The target is a bacterial DinB family protein.

Target sequence: MTKTEILQLLQDTKSFTIPCFDLSNIELNKNYGDGKWTIRQILHHLTDTEYLFVGRLKKIMAEPKQVIWAFNQDEWNETFDYINESLTSKKELYSLCREMNRELIEKYYDQFKDKEFVHSITGLRTLQMEFEKVALHNYSHNEQIMKALALCIK

Starting minibinder sequence: VTEEELNEMRELVPQVRANMQSQIESFRRRGDEDLEDAILDDAGDPAQAEVVYDFLSGTEDENEAYFRRVIYQLAHFKYPNFPDEDIDLLLQ

The two are predicted to dock like this:
Amino acid sequence: MTKTEILQLLQDTKSFTIPCFDLSNIELNKNYGDGKWTIRQILHHLTDTEYLFVGRLKKIMAEPKQVIWAFNQDEWNETFDYINESLTSKKELYSLCREMNRELIEKYYDQFKDKEFVHSITGLRTLQMEFEKVALHNYSHNEQIMKALALCIK
Amino acid sequence: VTEEELNEMRELVPQVRANMQSQIESFRRRGDEDLEDAILDDAGDPAQAEVVYDFLSGTEDENEAYFRRVIYQLAHFKYPNFPDEDIDLLLQ
């Protein structure tokens, strides 16, 4: 993806995700398939990934030879009881971290897009791939939310 | 390769293995997850979706081959002239 495409997708995914934090408890407890995550679990996870991206991007940009360790999202979901946990303050946290990630990408994409790091699971990567992931990951989870709400995806 | 470089890799190799095994076990606990679900893990990447899916759903031999490839990438990333024979010893 180009820088412009990434920045546009960050805006489009934010525009869908933000109102989802205000869904009713009935809606938040819907899932996108039997045994799959609920919307509440997805929103907690999107908030976690957003703030983790802020730190991850900064370390890779600023420090040499970074190794990034995968976190285990299912362990976080279970440990913090995201099926039941309140989304209080999560909308604001997600929104602030999204703005920080957008600013980092807008300012530093051209300078650092080719900088390398190793992800513990996916191996050798560039920051361009990680910048794309911030947007594409949220896009894919928004499709799961749409499926859980039985909305037409377009 | 210096003793310090070799010792750093000796510490990293089991950590990568443990991190990979954690991801495989979580994926299996979710049941019969498809490619869409694999993309959404922290290891997930829509651009590498099939590679990550094959890793998470692979046999022990396939997981070991994938792990070896990542360790080679890591060793050469940190130390570009790290000899392959020393990497092979770390993986034994």
């Amino acid at each position: 993806m180009t820088k412009t495409e990434i920045l546009q997708l960050l805006q489009d995914t934010k525009s869908f995700t933000i109102p989802c934090f205000d869904l009713s408890n009935i809606e938040l407890n819907k899932n996108y398939g039997d045994g799959k995550w609920t919307i509440r679990q997805i929103l907690h996870h999107l908030t976690d990934t957003e703030y983790l991206f802020v730190g991850r991007l900064k370390k890779i940009m600023a420090e040499p030879k970074q190794v990034i360790w995968a976190f285990n999202q299912d362990e976080w979901n279970e440990t913090f009881d995201y099926i039941n946990e309140s989304l209080t303050s999560k909308k604001e946290l997600y929104s602030l971290c999204r703005e920080m990630n957008r600013e980092l990408i807008e300012k530093y994409y051209d300078q650092f897009k080719d900088k390398e790091f190793v992800h513990s699971i996916t191996g050798l990567r560039t920051l361009q791939m990680e910048f794309e992931k911030v947007a594409l990951h949220n896009y894919s989870h928004n499709e799961q939310i749409m499926k859980a709400l039985a909305l037409c995806i377009k | 390769v210096t003793e310090e470089e070799l010792n750093e890799m000796r510490e990293l190799v089991p950590q990568v293995r443990a991190n990979m095994q954690s991801q495989i076990e979580s994926f299996r606990r979710r049941g019969d997850e498809d490619l869409e679900d694999a993309i959404l893990d922290d290891a997930g990447d829509p651009a590498q979706a099939e590679v990550v899916y094959d890793f998470l759903s692979g046999t022990e031999d396939e997981n070991e081959a994938y792990f070896r490839r990542v360790i080679y990438q890591l060793a050469h990333f940190k130390y570009p002239n790290f000899p392959d024979e020393d990497i092979d010893l770390l993986l034994q």

Every structure and outcome here is computed rather than measured, with each effect judged by comparing how a structure prediction model scores the interfaces.

The first candidate, V16->M/F27->W, is predicted to be beneficial relative to the starting design. Both mutations sit in the binder's first helix. V16 rests against target W69, and the longer methionine keeps that contact while reaching target S120. F27 has no stable partner, whereas tryptophan grazes target I121. Elsewhere, binder Q23 gains packing against target A70 and binder F55 leaves target I121. The added reach plausibly helps, though the credit cannot be divided. Both mutations carry forward in what is now the current lead.

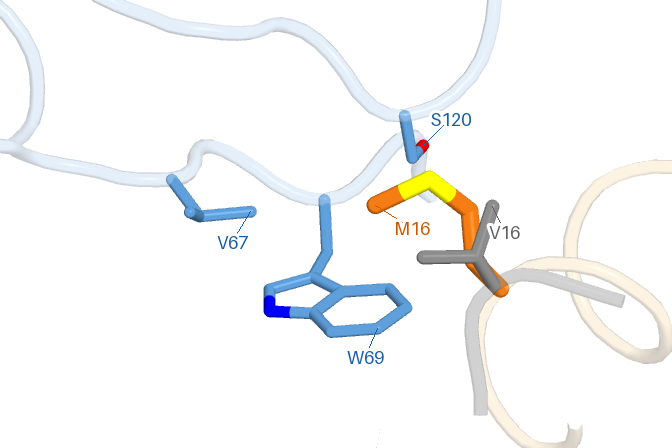
V16->M with target V67, W69 and S120, showing the old side chain in gray, the new one in orange and target residues in blue. Here and below, any dashes link polar atoms that lie close in one sampled model; the discussion ignores those that don't recur across predictions.

With S22->D/Q48->D, the modelled interaction gets weaker. In helix 1, aspartate at 22 still hydrogen bonds to target N72 but loses the backbone hydrogen bond that serine makes there. In helix 3, position 48 trades packing against target T122 for a salt bridge with target R125. Binder R29 also loses its salt bridge to target E75, so the new charge pair may not cover what is given up.

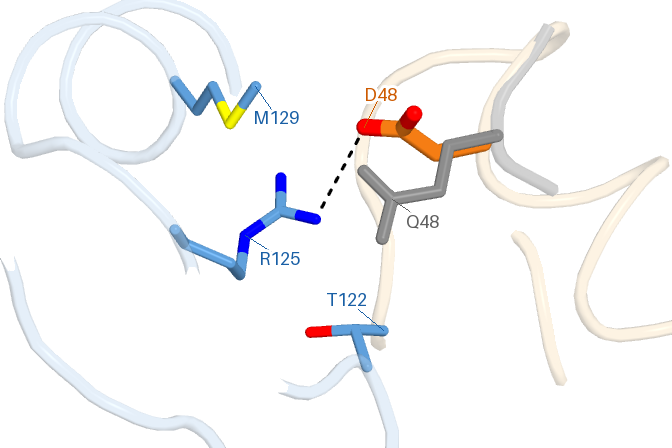
Q48->D beside target T122, R125 and M129.

Q15->V/N19->L/F77->E is predicted to be strongly deleterious. In helix 1, positions 15 and 19 both stay against target W69, but leucine cannot reproduce the hydrogen bonds from N19 to target S120 and the backbone of target A70. In helix 4, F77 lies across a patch formed by target K65, E116, F117, V118 and L124. Glutamate keeps only the V118 packing and brings a negative charge close to E116. Lost hydrogen bonds, lost packing and repulsion could all contribute.

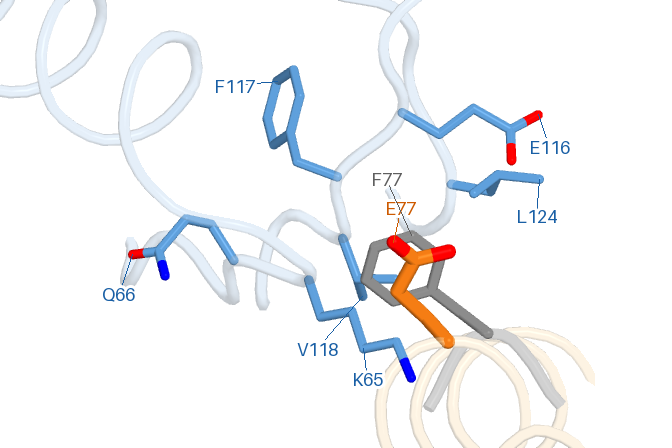
F77->E among target K65, Q66, E116, F117, V118 and L124.

The candidate D42->M/L74->D is far inferior by the score. In the current lead, D42 in helix 2 only brushes target Q73, and methionine finds no lasting contact. L74 in helix 4 sits against target V118, as does the aspartate replacing it. Pressing a carboxylate against a nonpolar side chain generally costs it favorable contact with water, which makes position 74 the likelier source of trouble.

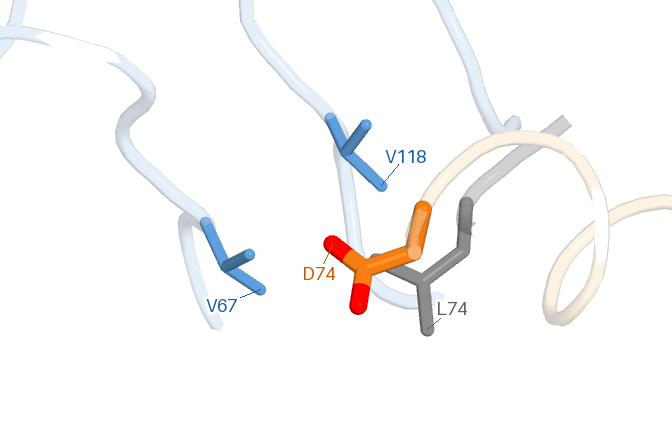
L74->D next to target V67 and V118.

R30->A/F77->W is predicted to be damaging. Alanine removes the salt bridge between helix 1 and target D74. Tryptophan at 77 covers the same patch as phenylalanine, adding a hydrogen bond to target E116 and a backbone hydrogen bond to target K65. Meanwhile, binder M16, Q23 and S26 each lose some packing. The losses along helix 1 may outweigh the gains, so this pair does not show that tryptophan itself is unwelcome.

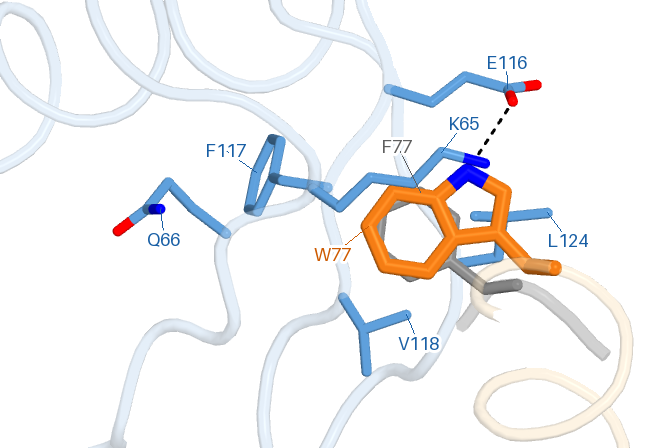
F77->W with target K65, Q66, E116, F117, V118 and L124.

Q23->N/R69->K is predicted to be neutral, and the current lead stays. Binder Q23, in helix 1, touches target A70 and I121 and hydrogen bonds to the backbone of target F71. Asparagine, a carbon shorter, keeps only I121. Neither arginine nor lysine at binder position 69, in helix 4, engages the target consistently. Binder D41 gains a hydrogen bond to target Y32, but the contacts do not clearly explain why the losses cost so little.

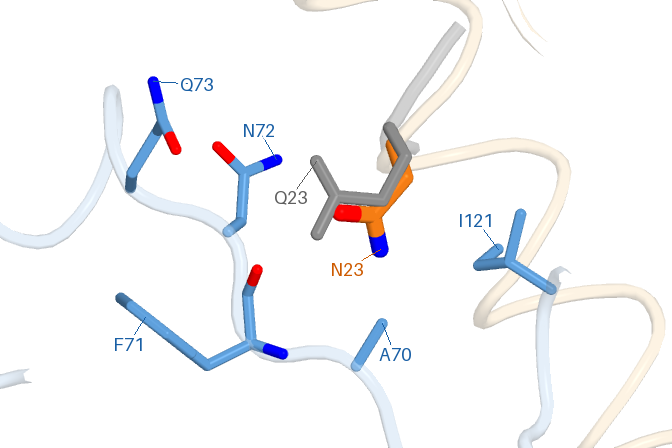
Q23->N near target A70, F71, N72, Q73 and I121.

The modelled interaction gets much weaker with S26->D/R29->K, both in helix 1. S26 hydrogen bonds to target N72 and lies against target D74. Aspartate keeps the hydrogen bond but puts its charge near target E75, while lysine at 29 fails to keep arginine's salt bridge to that same glutamate. This acidic stretch of the target probably objects to gaining a repulsion while losing an attraction.

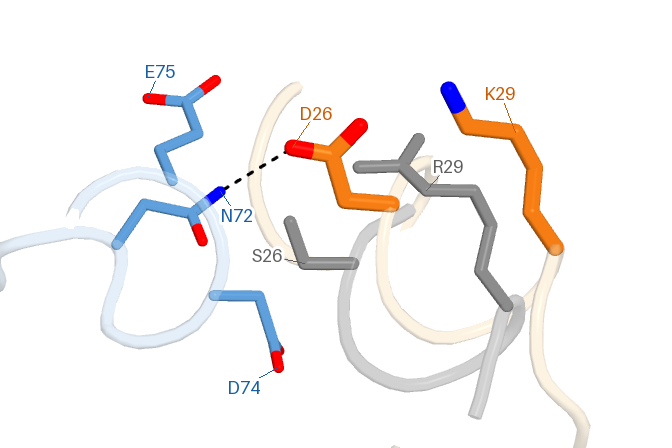
S26->D/R29->K opposite target N72, D74 and E75.

Next comes Q73->F/P80->D, which is predicted to be highly damaging. Binder Q73, in helix 4, hydrogen bonds to the backbone of target L124, and phenylalanine can only lean on that residue. In the following loop, P80 scarcely reaches target K65, whereas aspartate forms a salt bridge with it. Leaving a backbone group without its partner may be costly, as may giving up proline's rigidity.

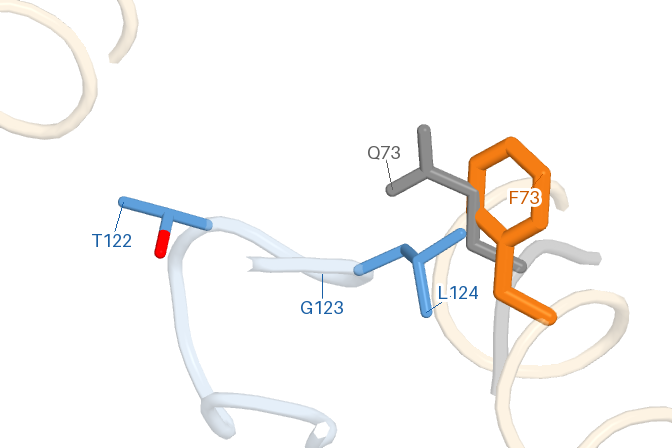
Q73->F alongside target T122, G123 and L124.

M16->H/G44->Q scores as far inferior to the current lead. Histidine touches target W69 and S120 just as methionine does. Loop position 44 stays marginal, skimming target K133 and L136 as glycine and target Q73, L136 and H137 as glutamine. These contacts do not explain so large a drop. A rigid, polar ring may fit less well at 16, or the loop may need glycine's flexibility.

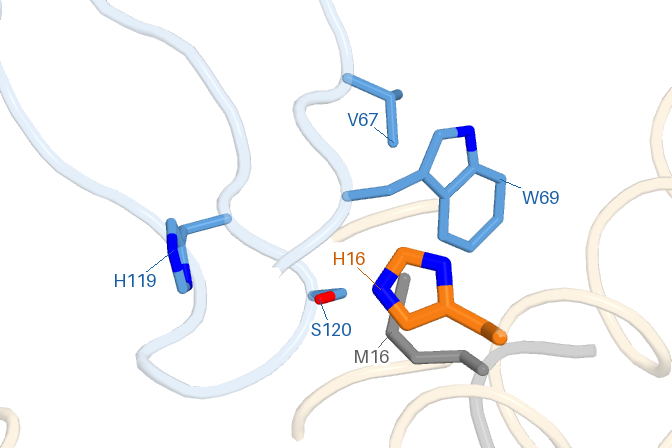
M16->H with target V67, W69, H119 and S120.

D41->A/D42->S/K78->L is predicted to be advantageous. In helix 2, D41 hydrogen bonds to target Q73 and rests on target H141, while D42 lightly touches the same glutamine. Neither replacement holds a contact. In helix 4, position 78 goes from a glancing contact with target K65 to a backbone hydrogen bond with it. Binder D37 also gains a hydrogen bond to target Y32 and binder L74 reaches target V67, although binder R29 loses its salt bridge.

Perhaps the aspartates cost more to hold at the interface than they return, or perhaps leucine helps helix 4 settle. All three mutations carry forward, joining M16 and W27 in the current lead.

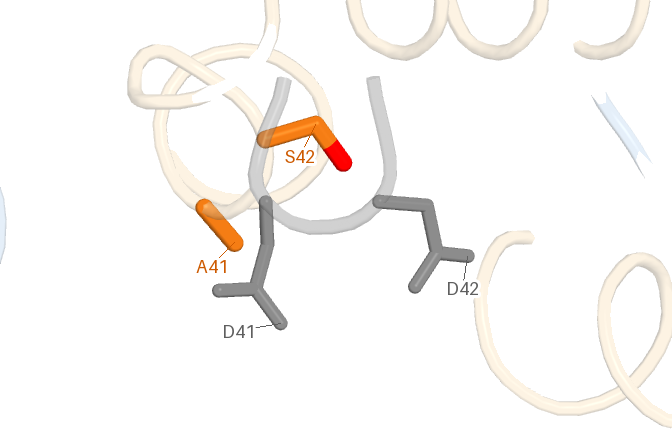
D41->A/D42->S, with the old binder laid onto the new pose and no target residue close enough to draw.

Against this new lead, N19->S/D34->N/L78->Y is predicted to be deleterious. Serine at 19 retains target W69 and S120 but drops the hydrogen bond to the backbone of target A70. Neutralizing loop residue D34 removes its packing and salt bridge with target K36, which pairs with binder D32 instead. Tyrosine at 78 spreads over target K65, Q66, F117 and V118 and hydrogen bonds to the backbones of Q66 and V118. That larger footprint apparently cannot offset the losses, which include binder W27 leaving target I121 and binder D37 leaving target Y32.

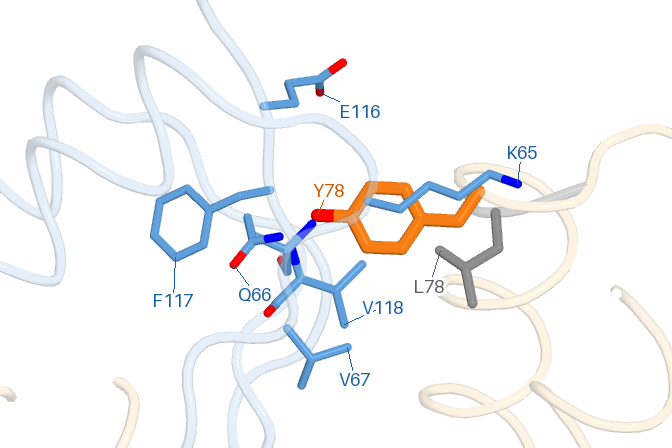
L78->Y among target K65, Q66, V67, E116, F117 and V118.

With M16->R/N19->T/A43->D, the modelled interaction becomes far weaker. Arginine preserves the packing against target W69 and S120, though it adds a charge. Threonine at 19 loses asparagine's hydrogen bonds and keeps only faint contact. Loop residue A43 grazes target S140, while aspartate hovers near target H45, Q73 and H137 without a firm partner. The missing N19 bonds are a plausible cause, but either new charge could add to the cost.

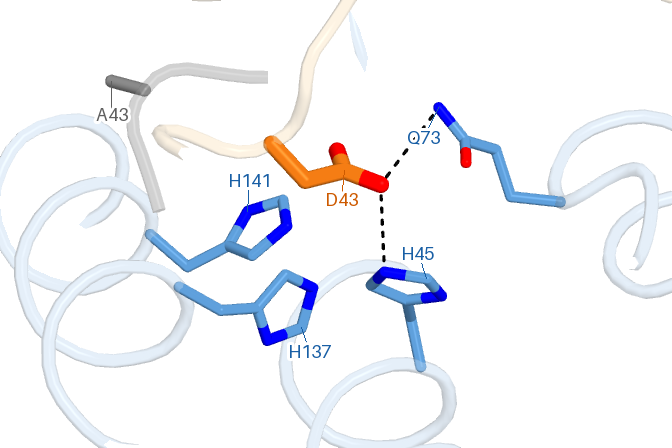
A43->D near target H45, Q73, H137 and H141, with the old binder laid onto the new pose.

M16->V/Q23->N is inferior by the score. Returning to valine keeps target W69 but gives up target S120, and asparagine again loses target A70 and the hydrogen bond to the backbone of target F71. Because Q23->N is tolerated in an earlier candidate, suspicion falls on the shorter side chain at 16. That earlier comparison involves a different lead and a different companion mutation, so the inference is tentative.

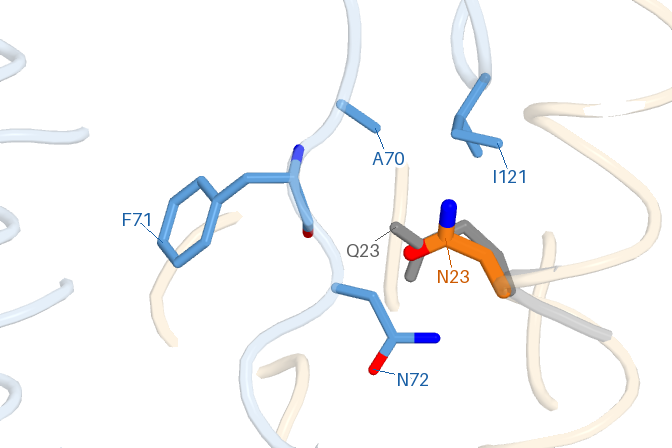
Q23->N beside target A70, F71, N72 and I121.

The pair Q48->D/Y66->Q is predicted to be damaging. Binder Q48 makes only light contacts in this lead, whereas aspartate sits against target T122 and forms salt bridges with target R125 and K133. In helix 4, Y66 hydrogen bonds to the backbone of target I121, and glutamine makes no stable contact. Binder W27 loses its packing against I121 too. Loosening the hold around this residue may cost more than the salt bridges provide.

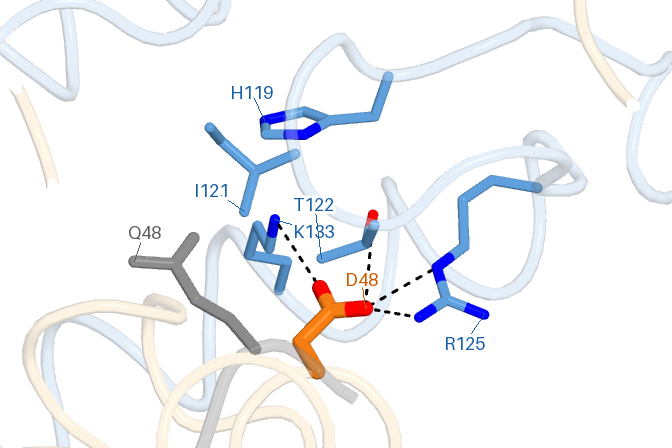
Q48->D with target H119, I121, T122, R125 and K133.

M16->I/A47->D makes the modelled interaction weaker. Isoleucine still meets target W69 and S120, although its branched shape may fit differently from flexible methionine. In helix 3, position 47 exchanges packing against target T122 for a salt bridge with target R125. Either mutation could be responsible, but once again a new charge pair with R125 comes without an overall gain.

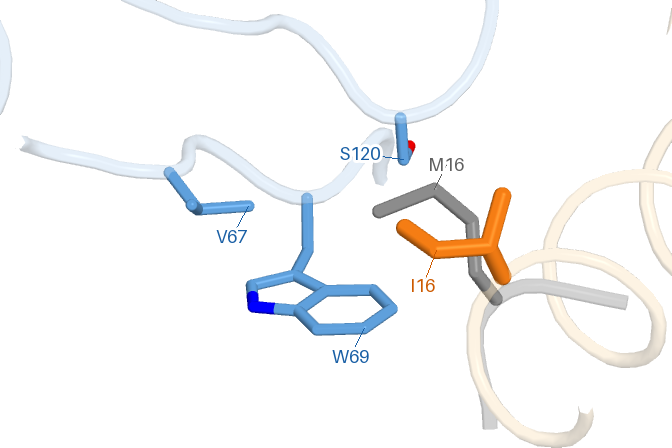
M16->I next to target V67, W69 and S120.

M20->R/R30->N, both in helix 1, is predicted to be deleterious. Arginine at 20 keeps methionine's contact with target I121 but brings a charge to a hydrophobic spot. At 30, the salt bridge with target D74 becomes a hydrogen bond. Binder S26 switches its hydrogen bond from target N72 to D74, and binder D34 lets go of target K36. Both mutations plausibly make a poorer chemical match.

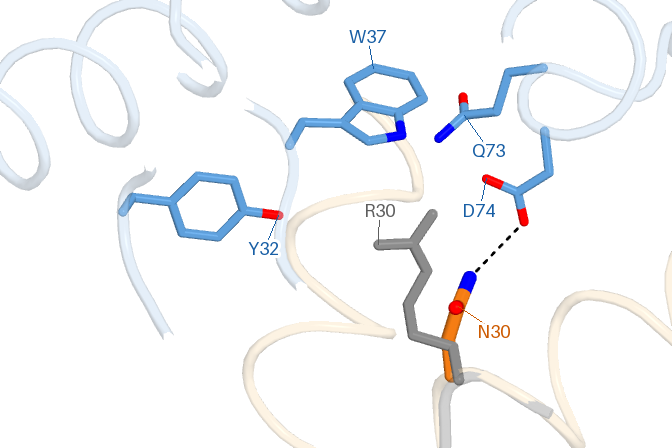
R30->N with target Y32, W37, Q73 and D74.

The best design overall carries V16->M/F27->W/D41->A/D42->S/K78->L. It is far superior to the starting design by the score, and its interface is predicted with confidence.

Final sequence: VTEEELNEMRELVPQMRANMQSQIESWRRRGDEDLEDAILASAGDPAQAEVVYDFLSGTEDENEAYFRRVIYQLAHFLYPNFPDEDIDLLLQ

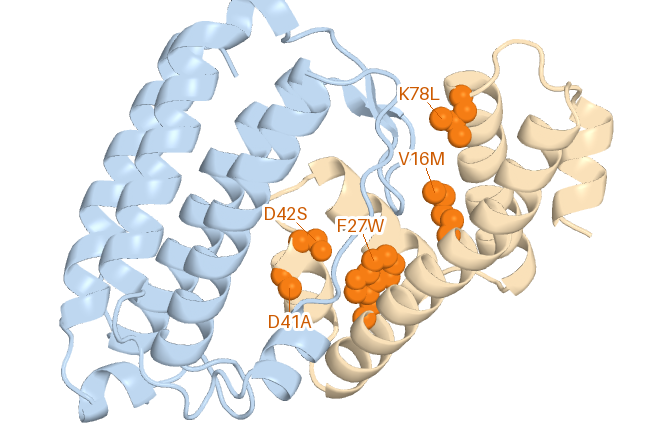
The whole final complex, with the target in pale blue, the binder in pale orange and side chains that differ from the start as orange spheres.

The predictions favor a binder that holds this target mainly through helices 1 and 4, though the mutations come in groups and single-position preferences remain inferences. On helix 1, they favor nonpolar packing, with L12 and a flexible M16 against target W69, and M20 and W27 against target I121. Alongside these belong polar side chains of suitable reach: N19 for target A70 and S120, small neutral S22 and S26 for target N72, and a positive R30 for target D74.

On helix 4, they favor Y66 and Q73 as hydrogen bond partners for the target backbone at I121 and L124. They also favor a hydrophobic L74 against target V67 and V118, and an aromatic ring at 77 on the patch around target F117. Leucine at 78 does well in combination with small, uncharged residues at 41 and 42, while binder D34 and D37 add contacts around target K36 and Y32.

The predictions argue against acidic side chains near target E75 or E116, charges against target V118 or I121, and giving up the hydrogen bonds that binder N19, Y66 and Q73 make to the target backbone. New salt bridges to target R125, K133 or K65 do not rescue any candidate that sacrifices existing packing or hydrogen bonds.